The target is Group-specific protein from Fictibacillus: MKPSNIENYLDYLSSKGIRFEDGQVQFFLFGKHYCDASDVQVECAIEWMLKHQFGFDPSYFIELLKRLKEENAVSKKEAYHLFNRITSQSKKHA

The starting binder is a nanobody, numbered sequentially along its chain: QVQLVESGGGLVQAGGSLRLSCAASGSVSSSSIMGWYRQAPGKQRELVAAINSGGNAIYADSVKGRFTLSRDNAKNTVYLQMNSLKPEDTAVYYCNVYQRTQYWGQGTQVTVSS

The predicted pose of the binder on its target:
Amino acid sequence: MKPSNIENYLDYLSSKGIRFEDGQVQFFLFGKHYCDASDVQVECAIEWMLKHQFGFDPSYFIELLKRLKEENAVSKKEAYHLFNRITSQSKKHA
Amino acid sequence: QVQLVESGGGLVQAGGSLRLSCAASGSVSSSSIMGWYRQAPGKQRELVAAINSGGNAIYADSVKGRFTLSRDNAKNTVYLQMNSLKPEDTAVYYCNVYQRTQYWGQGTQVTVSS
């Protein structure tokens, strides 16, 4: 079978010293399936999770994917725009 | 081939607790995701909670803090502890195993009376 874009992306991260356990990798694939997300959307969510959370955070990852689908953000640019807005809104505003 | 047997459903008063069990048999992968979905009448089936073999779990927002999912890898069994139950939790609960394809249990009814 040909490797997916997600598999290539995870191999790239591994080459940078960022490795996930098999069960964590399976969560990324599960999230793709559950949220009906594209490889681009999953990769963006993983990248954002790594930048803004300490390590593997499956609840945060799934929330990012749900928001991408809700907003129909399909490109990398659209995804990061949405994630920036979400991150700003994580502050408690009454 | 994976077979799933759910148990533990029933009728309970609001504020009460139930514990669901799902035992998987057959070719269960060590990388599988096991969990629970639920479907109320007239609604779409929704994820309740999912857990990998490493113990990493996710929960629907509506059940966070009230439900706890755990997994016994030696028995290929997951347990859903449901506390502080609400009438809105009334549904058929389906066990699920995700490992390249999905496997579903027959469902177990949970009814929460007000």

All structures and effects on binding described here are computed predictions, not measurements.

## Mutant 1

The binder's Asn52 hydrogen-bonds to the backbone of target Gly23 and touches Phe27, while its Tyr98 lies against target Leu29, Phe30 and His33. Is predicted binding impaired by histidine in place of Asn52 and leucine in place of Tyr98?

Yes, severely, so the starting design remains the parent. No reliable complex emerges. Histidine may be too bulky, or leucine a poor substitute for a flat ring.

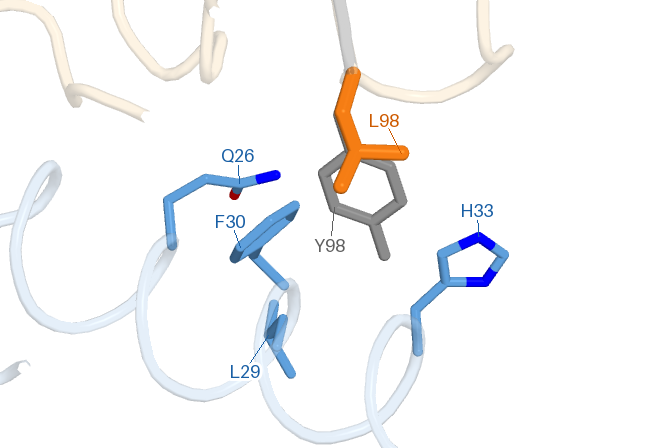
Leucine (orange) in place of Tyr98 (gray), overlaid on the parent's pose, with target Leu29, Phe30 and His33 in blue. Each close-up shows one of several predicted models, with close polar atoms joined by dashes; some don't hold up in repeat predictions, and the text doesn't count them.

## Mutant 2

The binder's Asn52 meets target Gly23 and Phe27, but its Arg100 has no lasting contact. With aspartate in place of Asn52 and glycine in place of Arg100, is the mutant predicted to bind less or more avidly?

Far less avidly, and it cannot be placed with confidence. A partly buried negative charge beside target Phe27 is one possible cause.

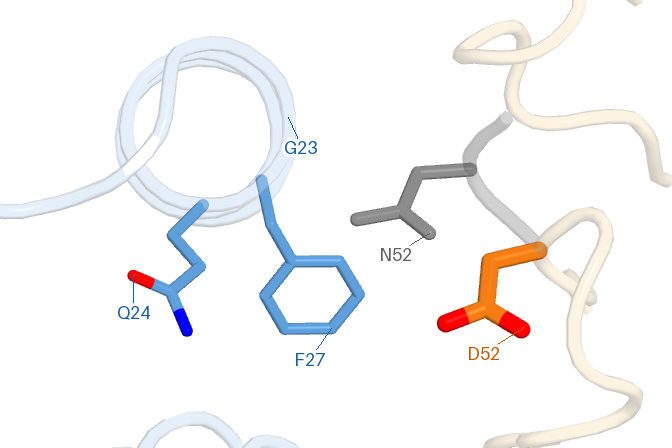
Aspartate in place of Asn52, with target Gly23, Gln24 and Phe27.

## Mutant 3

The binder's Ser31 grazes target Gln26, its Asn56 meets target Phe27 and Phe56, and its Ile58 rests on target Phe27, Pro58 and Ile62. True or false: threonine in place of Ser31, tyrosine in place of Asn56 and methionine in place of Ile58 weaken predicted binding?

True, greatly. Without a dependable pose, contacts cannot say which mutation is responsible.

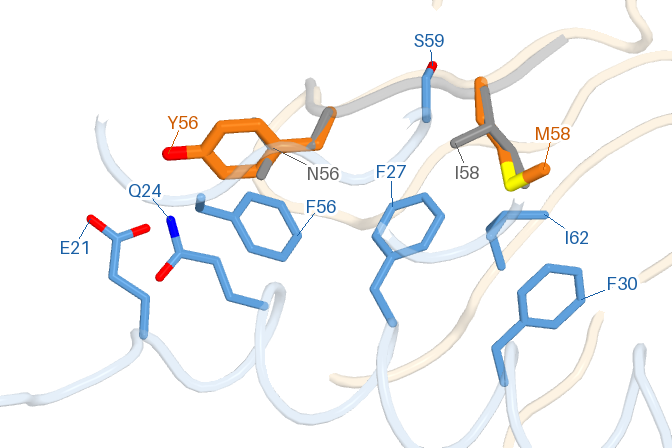
Methionine in place of Ile58 and tyrosine in place of Asn56, overlaid on the parent's pose by target Phe27, Phe56 and Ile62.

## Mutant 4

The binder's Asn56 leans on target Phe27 and Phe56, while its Arg100 holds nothing steadily. Is the interaction likely to be reinforced by serine in place of Asn56 and glycine in place of Arg100?

Yes, it is predicted to be, and this mutant becomes the parent. Ser56 skims target Phe56 and Pro58, Gly100 skims target Gln26, and Ile58 gains target Ser59. Smaller residues may let the loops settle closer. Since Gly100 is tolerated here, aspartate looks the likelier problem in mutant 2.

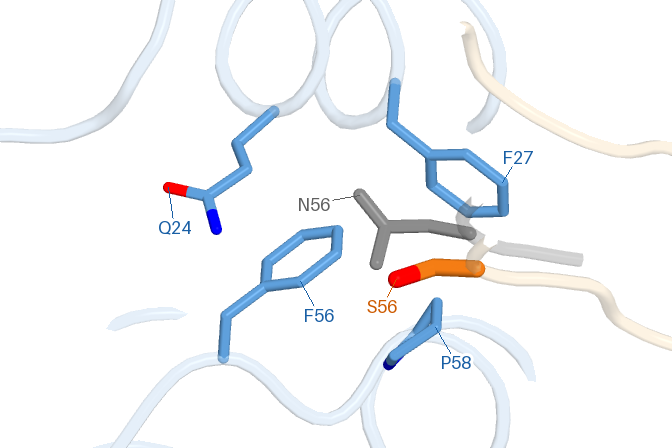
Serine in place of Asn56, with target Phe27, Phe56 and Pro58.

## Mutant 5

The parent's Ser31 sits against target Asp22 and Gln26, its Ser53 brushes target Gly23, and its Ser56 brushes target Phe56 and Pro58. Do arginine in place of Ser31, isoleucine in place of Ser53 and arginine in place of Ser56 make a tighter or looser binder?

Much looser, by prediction, with no trustworthy pose. Three larger side chains may crowd this edge.

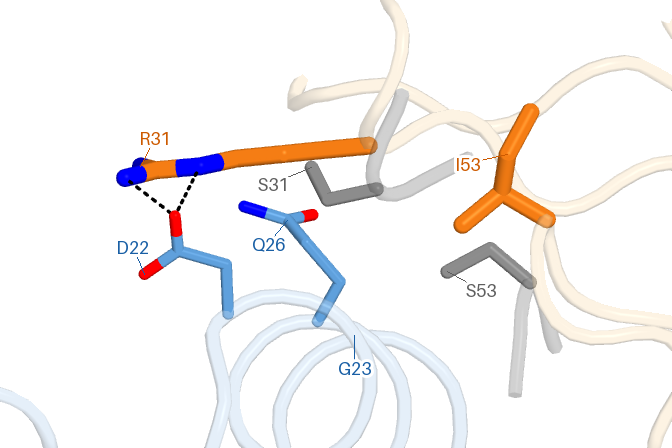
Arginine in place of Ser31 and isoleucine in place of Ser53, with target Asp22, Gly23 and Gln26.

## Mutant 6

The binder's Ser31 contacts target Asp22 and Gln26, and its Ile58 nestles among target Phe27, Pro58, Ser59 and Ile62. Do threonine in place of Ser31 and methionine in place of Ile58 leave binding intact?

No, predicted binding falls steeply. As in mutant 3, which shares both mutations, no convincing complex forms. Flexible methionine may fit less well than branched isoleucine, though threonine could contribute.

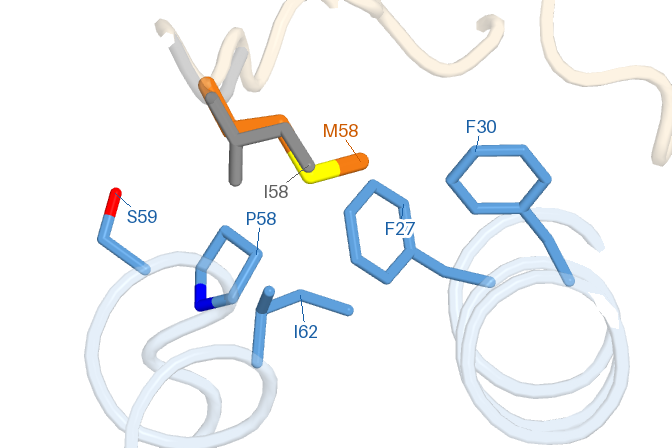
Methionine in place of Ile58, overlaid on the parent's pose by target Phe27, Pro58, Ser59 and Ile62.

## Mutant 7

The binder's Ile33 presses on target Gln26, Phe27 and Phe30, and its Ile58 on the patch around target Pro58. Is binding impaired by lysine in place of Ile33 and valine in place of Ile58?

Yes, the predicted loss is large, and the pose is uncertain. Lysine would bring charge to a hydrophobic surface, and the shorter valine might leave a gap.

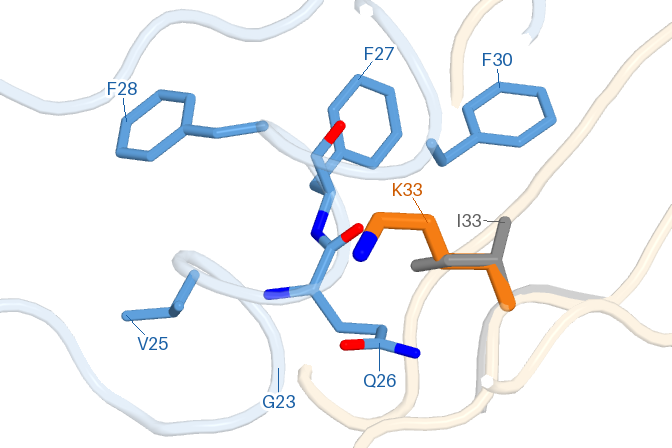
Lysine in place of Ile33, overlaid on the parent's pose by target Gln26, Phe27 and Phe30.

## Mutant 8

In this parent, Asn52 of CDR2 simply rests against target Gly23. With serine in place of Asn52, is the mutant expected to bind less or more avidly?

More avidly, and it becomes the parent. Ser52 hardly reaches target Gly23, but the binder's Ser56 now settles on target Pro58. The gain belongs to this single mutation, perhaps because a smaller side chain lets CDR2 seat better.

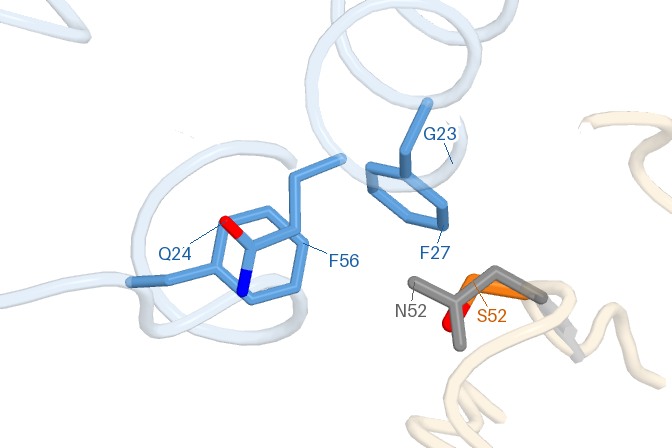
Serine in place of Asn52, with target Gly23 and Phe27.

## Mutant 9

The binder's Ser53 grazes target Gly23, and its Ile58 covers target Phe27, Pro58, Ser59 and Ile62. True or false: lysine in place of Ser53 and glycine in place of Ile58 loosen modelled binding?

True. Lys53 finds no stable partner, and Gly58 only skims the patch. Framework Tyr37 and the Leu47 backbone gain contacts with target Tyr34, but others are lost, including Ser56 on target Pro58. Removing isoleucine's hydrophobic bulk probably outweighs the gains.

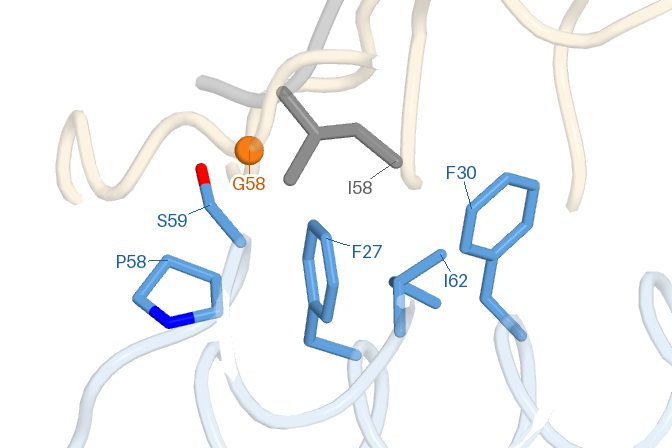
Glycine in place of Ile58, with target Phe27, Pro58, Ser59 and Ile62.

## Mutant 10

The binder's Ile33 touches target Gln26, Phe27 and Phe30, and its Tyr98 target Gln26, Leu29, Phe30 and His33. Is the interaction likely to be reinforced by valine in place of Ile33 and phenylalanine in place of Tyr98?

Yes, predicted binding improves, and both mutations enter the parent. Val33 keeps the same partners. Phe98 gives up only target Gln26, which now hydrogen-bonds to the binder's Gly100 backbone. Modest trimming may allow that bond while preserving hydrophobic contact.

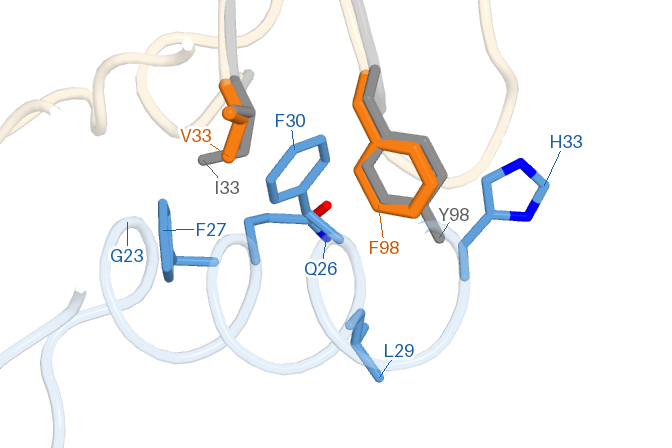
Phenylalanine in place of Tyr98 and valine in place of Ile33, with target Gln26, Phe27, Phe30 and His33.

## Mutant 11

The binder's Val33 meets target Gln26, Phe27 and Phe30, its Ser56 target Pro58, and its Phe98 target Leu29, Phe30 and His33. Do tyrosine in place of Val33, glycine in place of Ser56 and isoleucine in place of Phe98 tighten or loosen predicted binding?

They loosen it greatly, and the binder docks differently. Tyr33 and Ile98 both land around target Phe27 and Pro58, while Gly56 has no steady contact. Tyrosine may be too large for the original arrangement, which also loses the Phe98 ring.

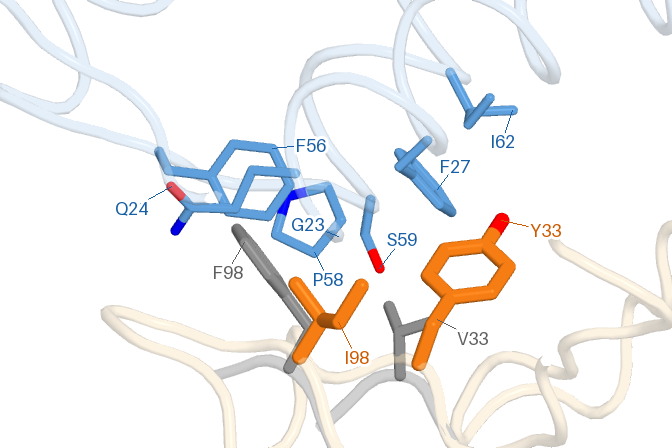
Isoleucine in place of Phe98 and tyrosine in place of Val33, with the parent overlaid on the new pose by target Phe27, Phe56 and Pro58.

## Mutant 12

The binder's Ser31 touches target Asp22, while its Ser53 and Gln99 brush target Gly23 and Gln26, respectively. Do tyrosine in place of Ser31 and asparagine in place of both Ser53 and Gln99 leave binding intact?

No, computed binding weakens. Tyr31 hydrogen-bonds to target Asp22 and reaches Gly23, and both asparagines stay marginal. Framework Leu47 loses target Phe30, suggesting that contact at the rim comes at the centre's expense.

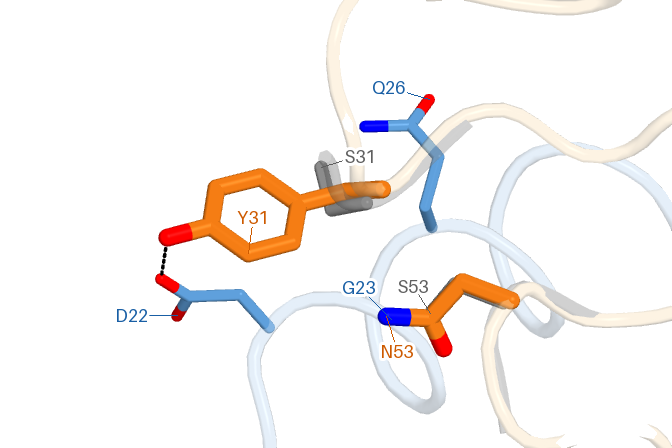
Tyrosine in place of Ser31 and asparagine in place of Ser53, with target Asp22 and Gly23.

## Mutant 13

The binder's Ser31 lies against target Asp22, and its Thr101 has no regular partner. Is binding impaired by asparagine in place of Ser31 and valine in place of Thr101?

No, predicted binding is about the same, and the parent stays. Asn31 adds target Gly23 and Val101 remains unengaged, but Gly100 loses its hydrogen bond to target Gln26. Gain and loss may cancel.

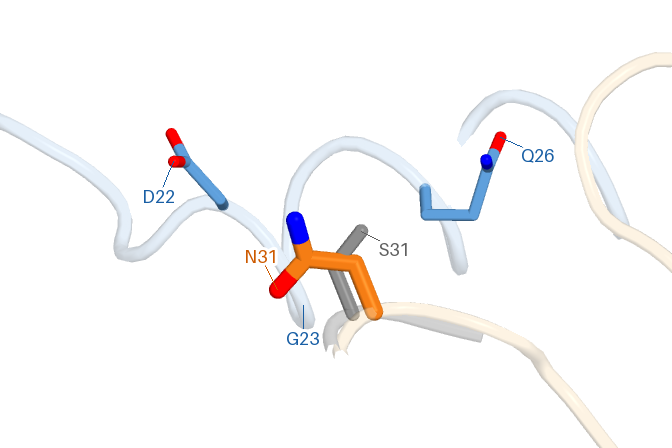
Asparagine in place of Ser31, with target Asp22, Gly23 and Gln26.

## Mutant 14

In CDR3, the Gly100 backbone hydrogen-bonds to target Gln26, and Gln102 touches and hydrogen-bonds to target His33. With serine in place of Gly100 and threonine in place of Gln102, is the mutant predicted to bind less or more avidly?

Far less avidly. Both bonds disappear: Ser100 merely grazes target Gln26, and Thr102 holds nothing. Threonine is probably too short, and serine may restrict a backbone shape that glycine allows.

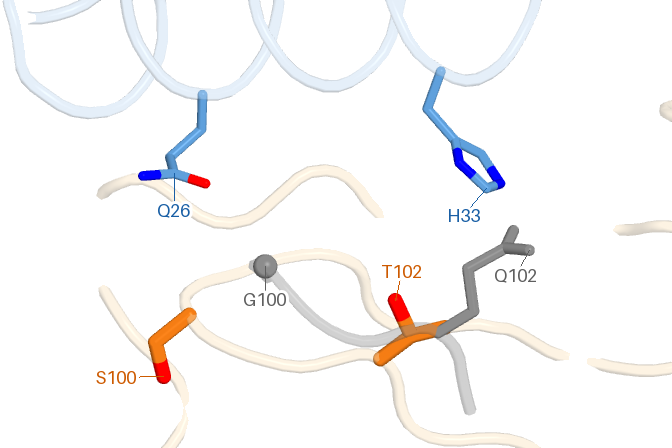
Serine in place of Gly100 and threonine in place of Gln102, with target Gln26 and His33.

## Mutant 15

The parent's Ser31 still contacts target Asp22. True or false: asparagine in place of Ser31, alone, makes binding less tight?

False; predicted binding is roughly equal, and the parent is kept. Asn31 again adds target Gly23 while Gly100 loses its bond to target Gln26, so the valine in mutant 13 apparently matters little.

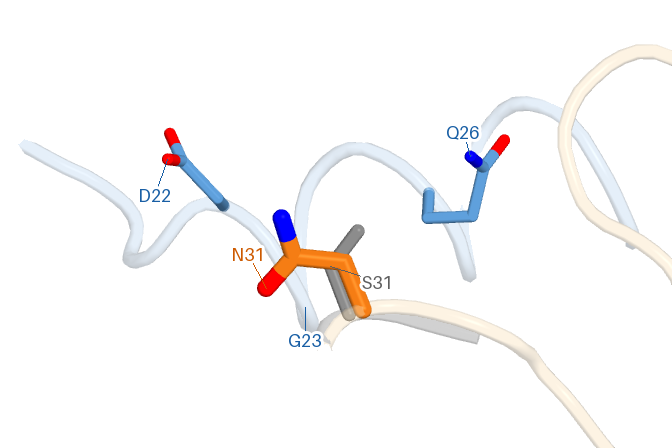
Asparagine in place of Ser31, beside target Asp22, Gly23 and Gln26.

## Mutant 16

The binder's Phe98 spans target Leu29, Phe30 and His33, and its Gln99 skims target Gln26. Is the interaction likely to be reinforced by glutamine in place of Phe98 and leucine in place of Gln99?

No, it is predicted to be badly undermined. Gln98 retains only target Phe30. Leu99 settles on target Gln26 and Ile58 gains target Phe30, but these seemingly cannot replace a broad aromatic face.

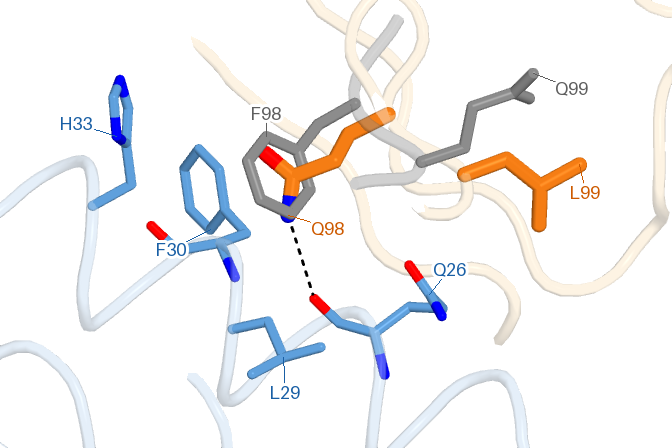
Glutamine in place of Phe98 and leucine in place of Gln99, with target Gln26, Leu29, Phe30 and His33.

## Mutant 17

The binder's Ile58 contacts target Phe27, Pro58, Ser59 and Ile62, and its Gly100 hydrogen-bonds to target Gln26. Do glutamine in place of Ile58 and leucine in place of Gly100 leave binding intact?

No, modelled binding drops sharply. Gln58 keeps only target Ser59, and Leu100 loses the backbone bond. A polar amide probably suits the hydrophobic patch poorly, although either mutation could hurt.

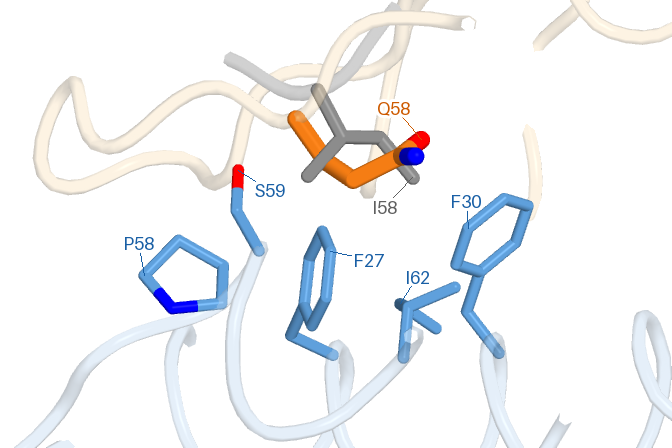
Glutamine in place of Ile58, with target Phe27, Pro58, Ser59 and Ile62.

## Mutant 18

The binder's Ser53 brushes target Gly23, its Ile58 fills the patch around target Pro58, and its Gln102 hydrogen-bonds to target His33. Is predicted binding impaired by aspartate in place of Ser53 and leucine in place of both Ile58 and Gln102?

Yes, heavily. Asp53 stays peripheral, Leu58 misses target Pro58, and Leu102 touches target Phe30 and His33 without a hydrogen bond. Hydrophobicity alone seems unable to replace a matching shape or a polar partner.

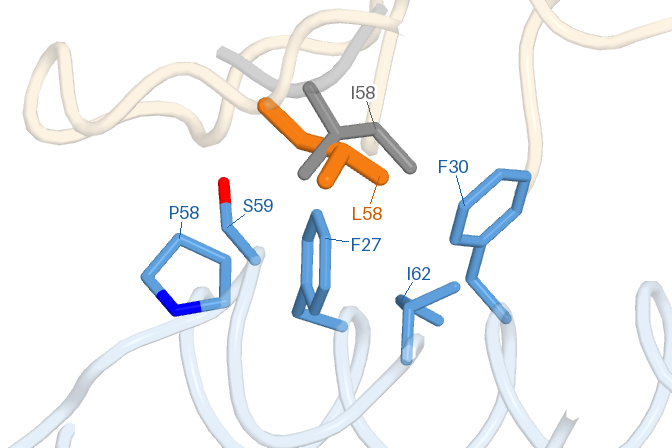
Leucine in place of Ile58, with target Phe27, Pro58, Ser59 and Ile62.

## Mutant 19

The binder's Ser31 touches target Asp22, its Phe98 covers target Leu29, Phe30 and His33, and its Gln102 bonds to that histidine. Do asparagine in place of Ser31, tyrosine in place of Phe98 and glutamate in place of Gln102 make a tighter or looser binder?

Tighter, by prediction, and all three are kept. Asn31 adds target Gly23, Tyr98 regains target Gln26, and Glu102 keeps the bond to target His33. Tyr37 gains target Tyr34 and Ser52 gains target Phe27, though Gly100 loses its bond. Since Asn31 alone is neutral, the benefit may come from tyrosine's reach, glutamate's strength as a hydrogen-bond acceptor, or the combination.

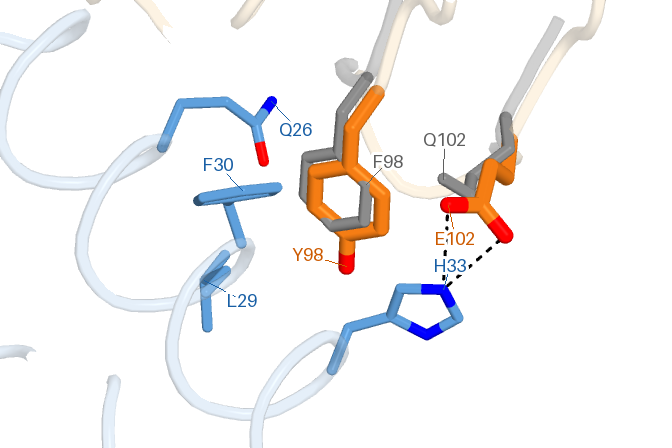
Tyrosine in place of Phe98 and glutamate in place of Gln102, with target Gln26, Leu29, Phe30 and His33.

## What does this target want?

Mutant 19 is the best design, predicted to bind far better than the start. It carries Asn31, Val33, Ser52, Ser56, Gly100 and Glu102, with Tyr98 restored: QVQLVESGGGLVQAGGSLRLSCAASGSVSSNSVMGWYRQAPGKQRELVAAISSGGSAIYADSVKGRFTLSRDNAKNTVYLQMNSLKPEDTAVYYCNVYQGTEYWGQGTQVTVSS

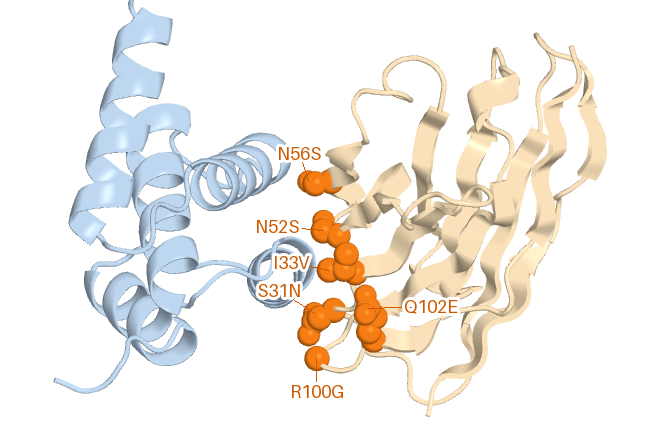
The final complex, with the target pale blue, the binder pale orange and side chains that differ from the start as orange spheres.

The predictions favor hydrophobic cover for the target's helical face around Phe27 and Phe30. On the binder, that means valine or isoleucine at 33, isoleucine specifically at 58, and an aromatic ring at 98, supported by Tyr37, Leu47 and Ala50. They also favor small residues at binder positions 52, 56 and 100, serine or asparagine at 31, and glutamine or glutamate at 102 to hydrogen-bond with target His33.

They disfavor charge or bulk at binder positions 33 and 52, large residues at 31 and 56, replacing Ile58, and losing the ring at 98 or the hydrogen bond at 102. These cautions come from combined mutations, so each remains an inference.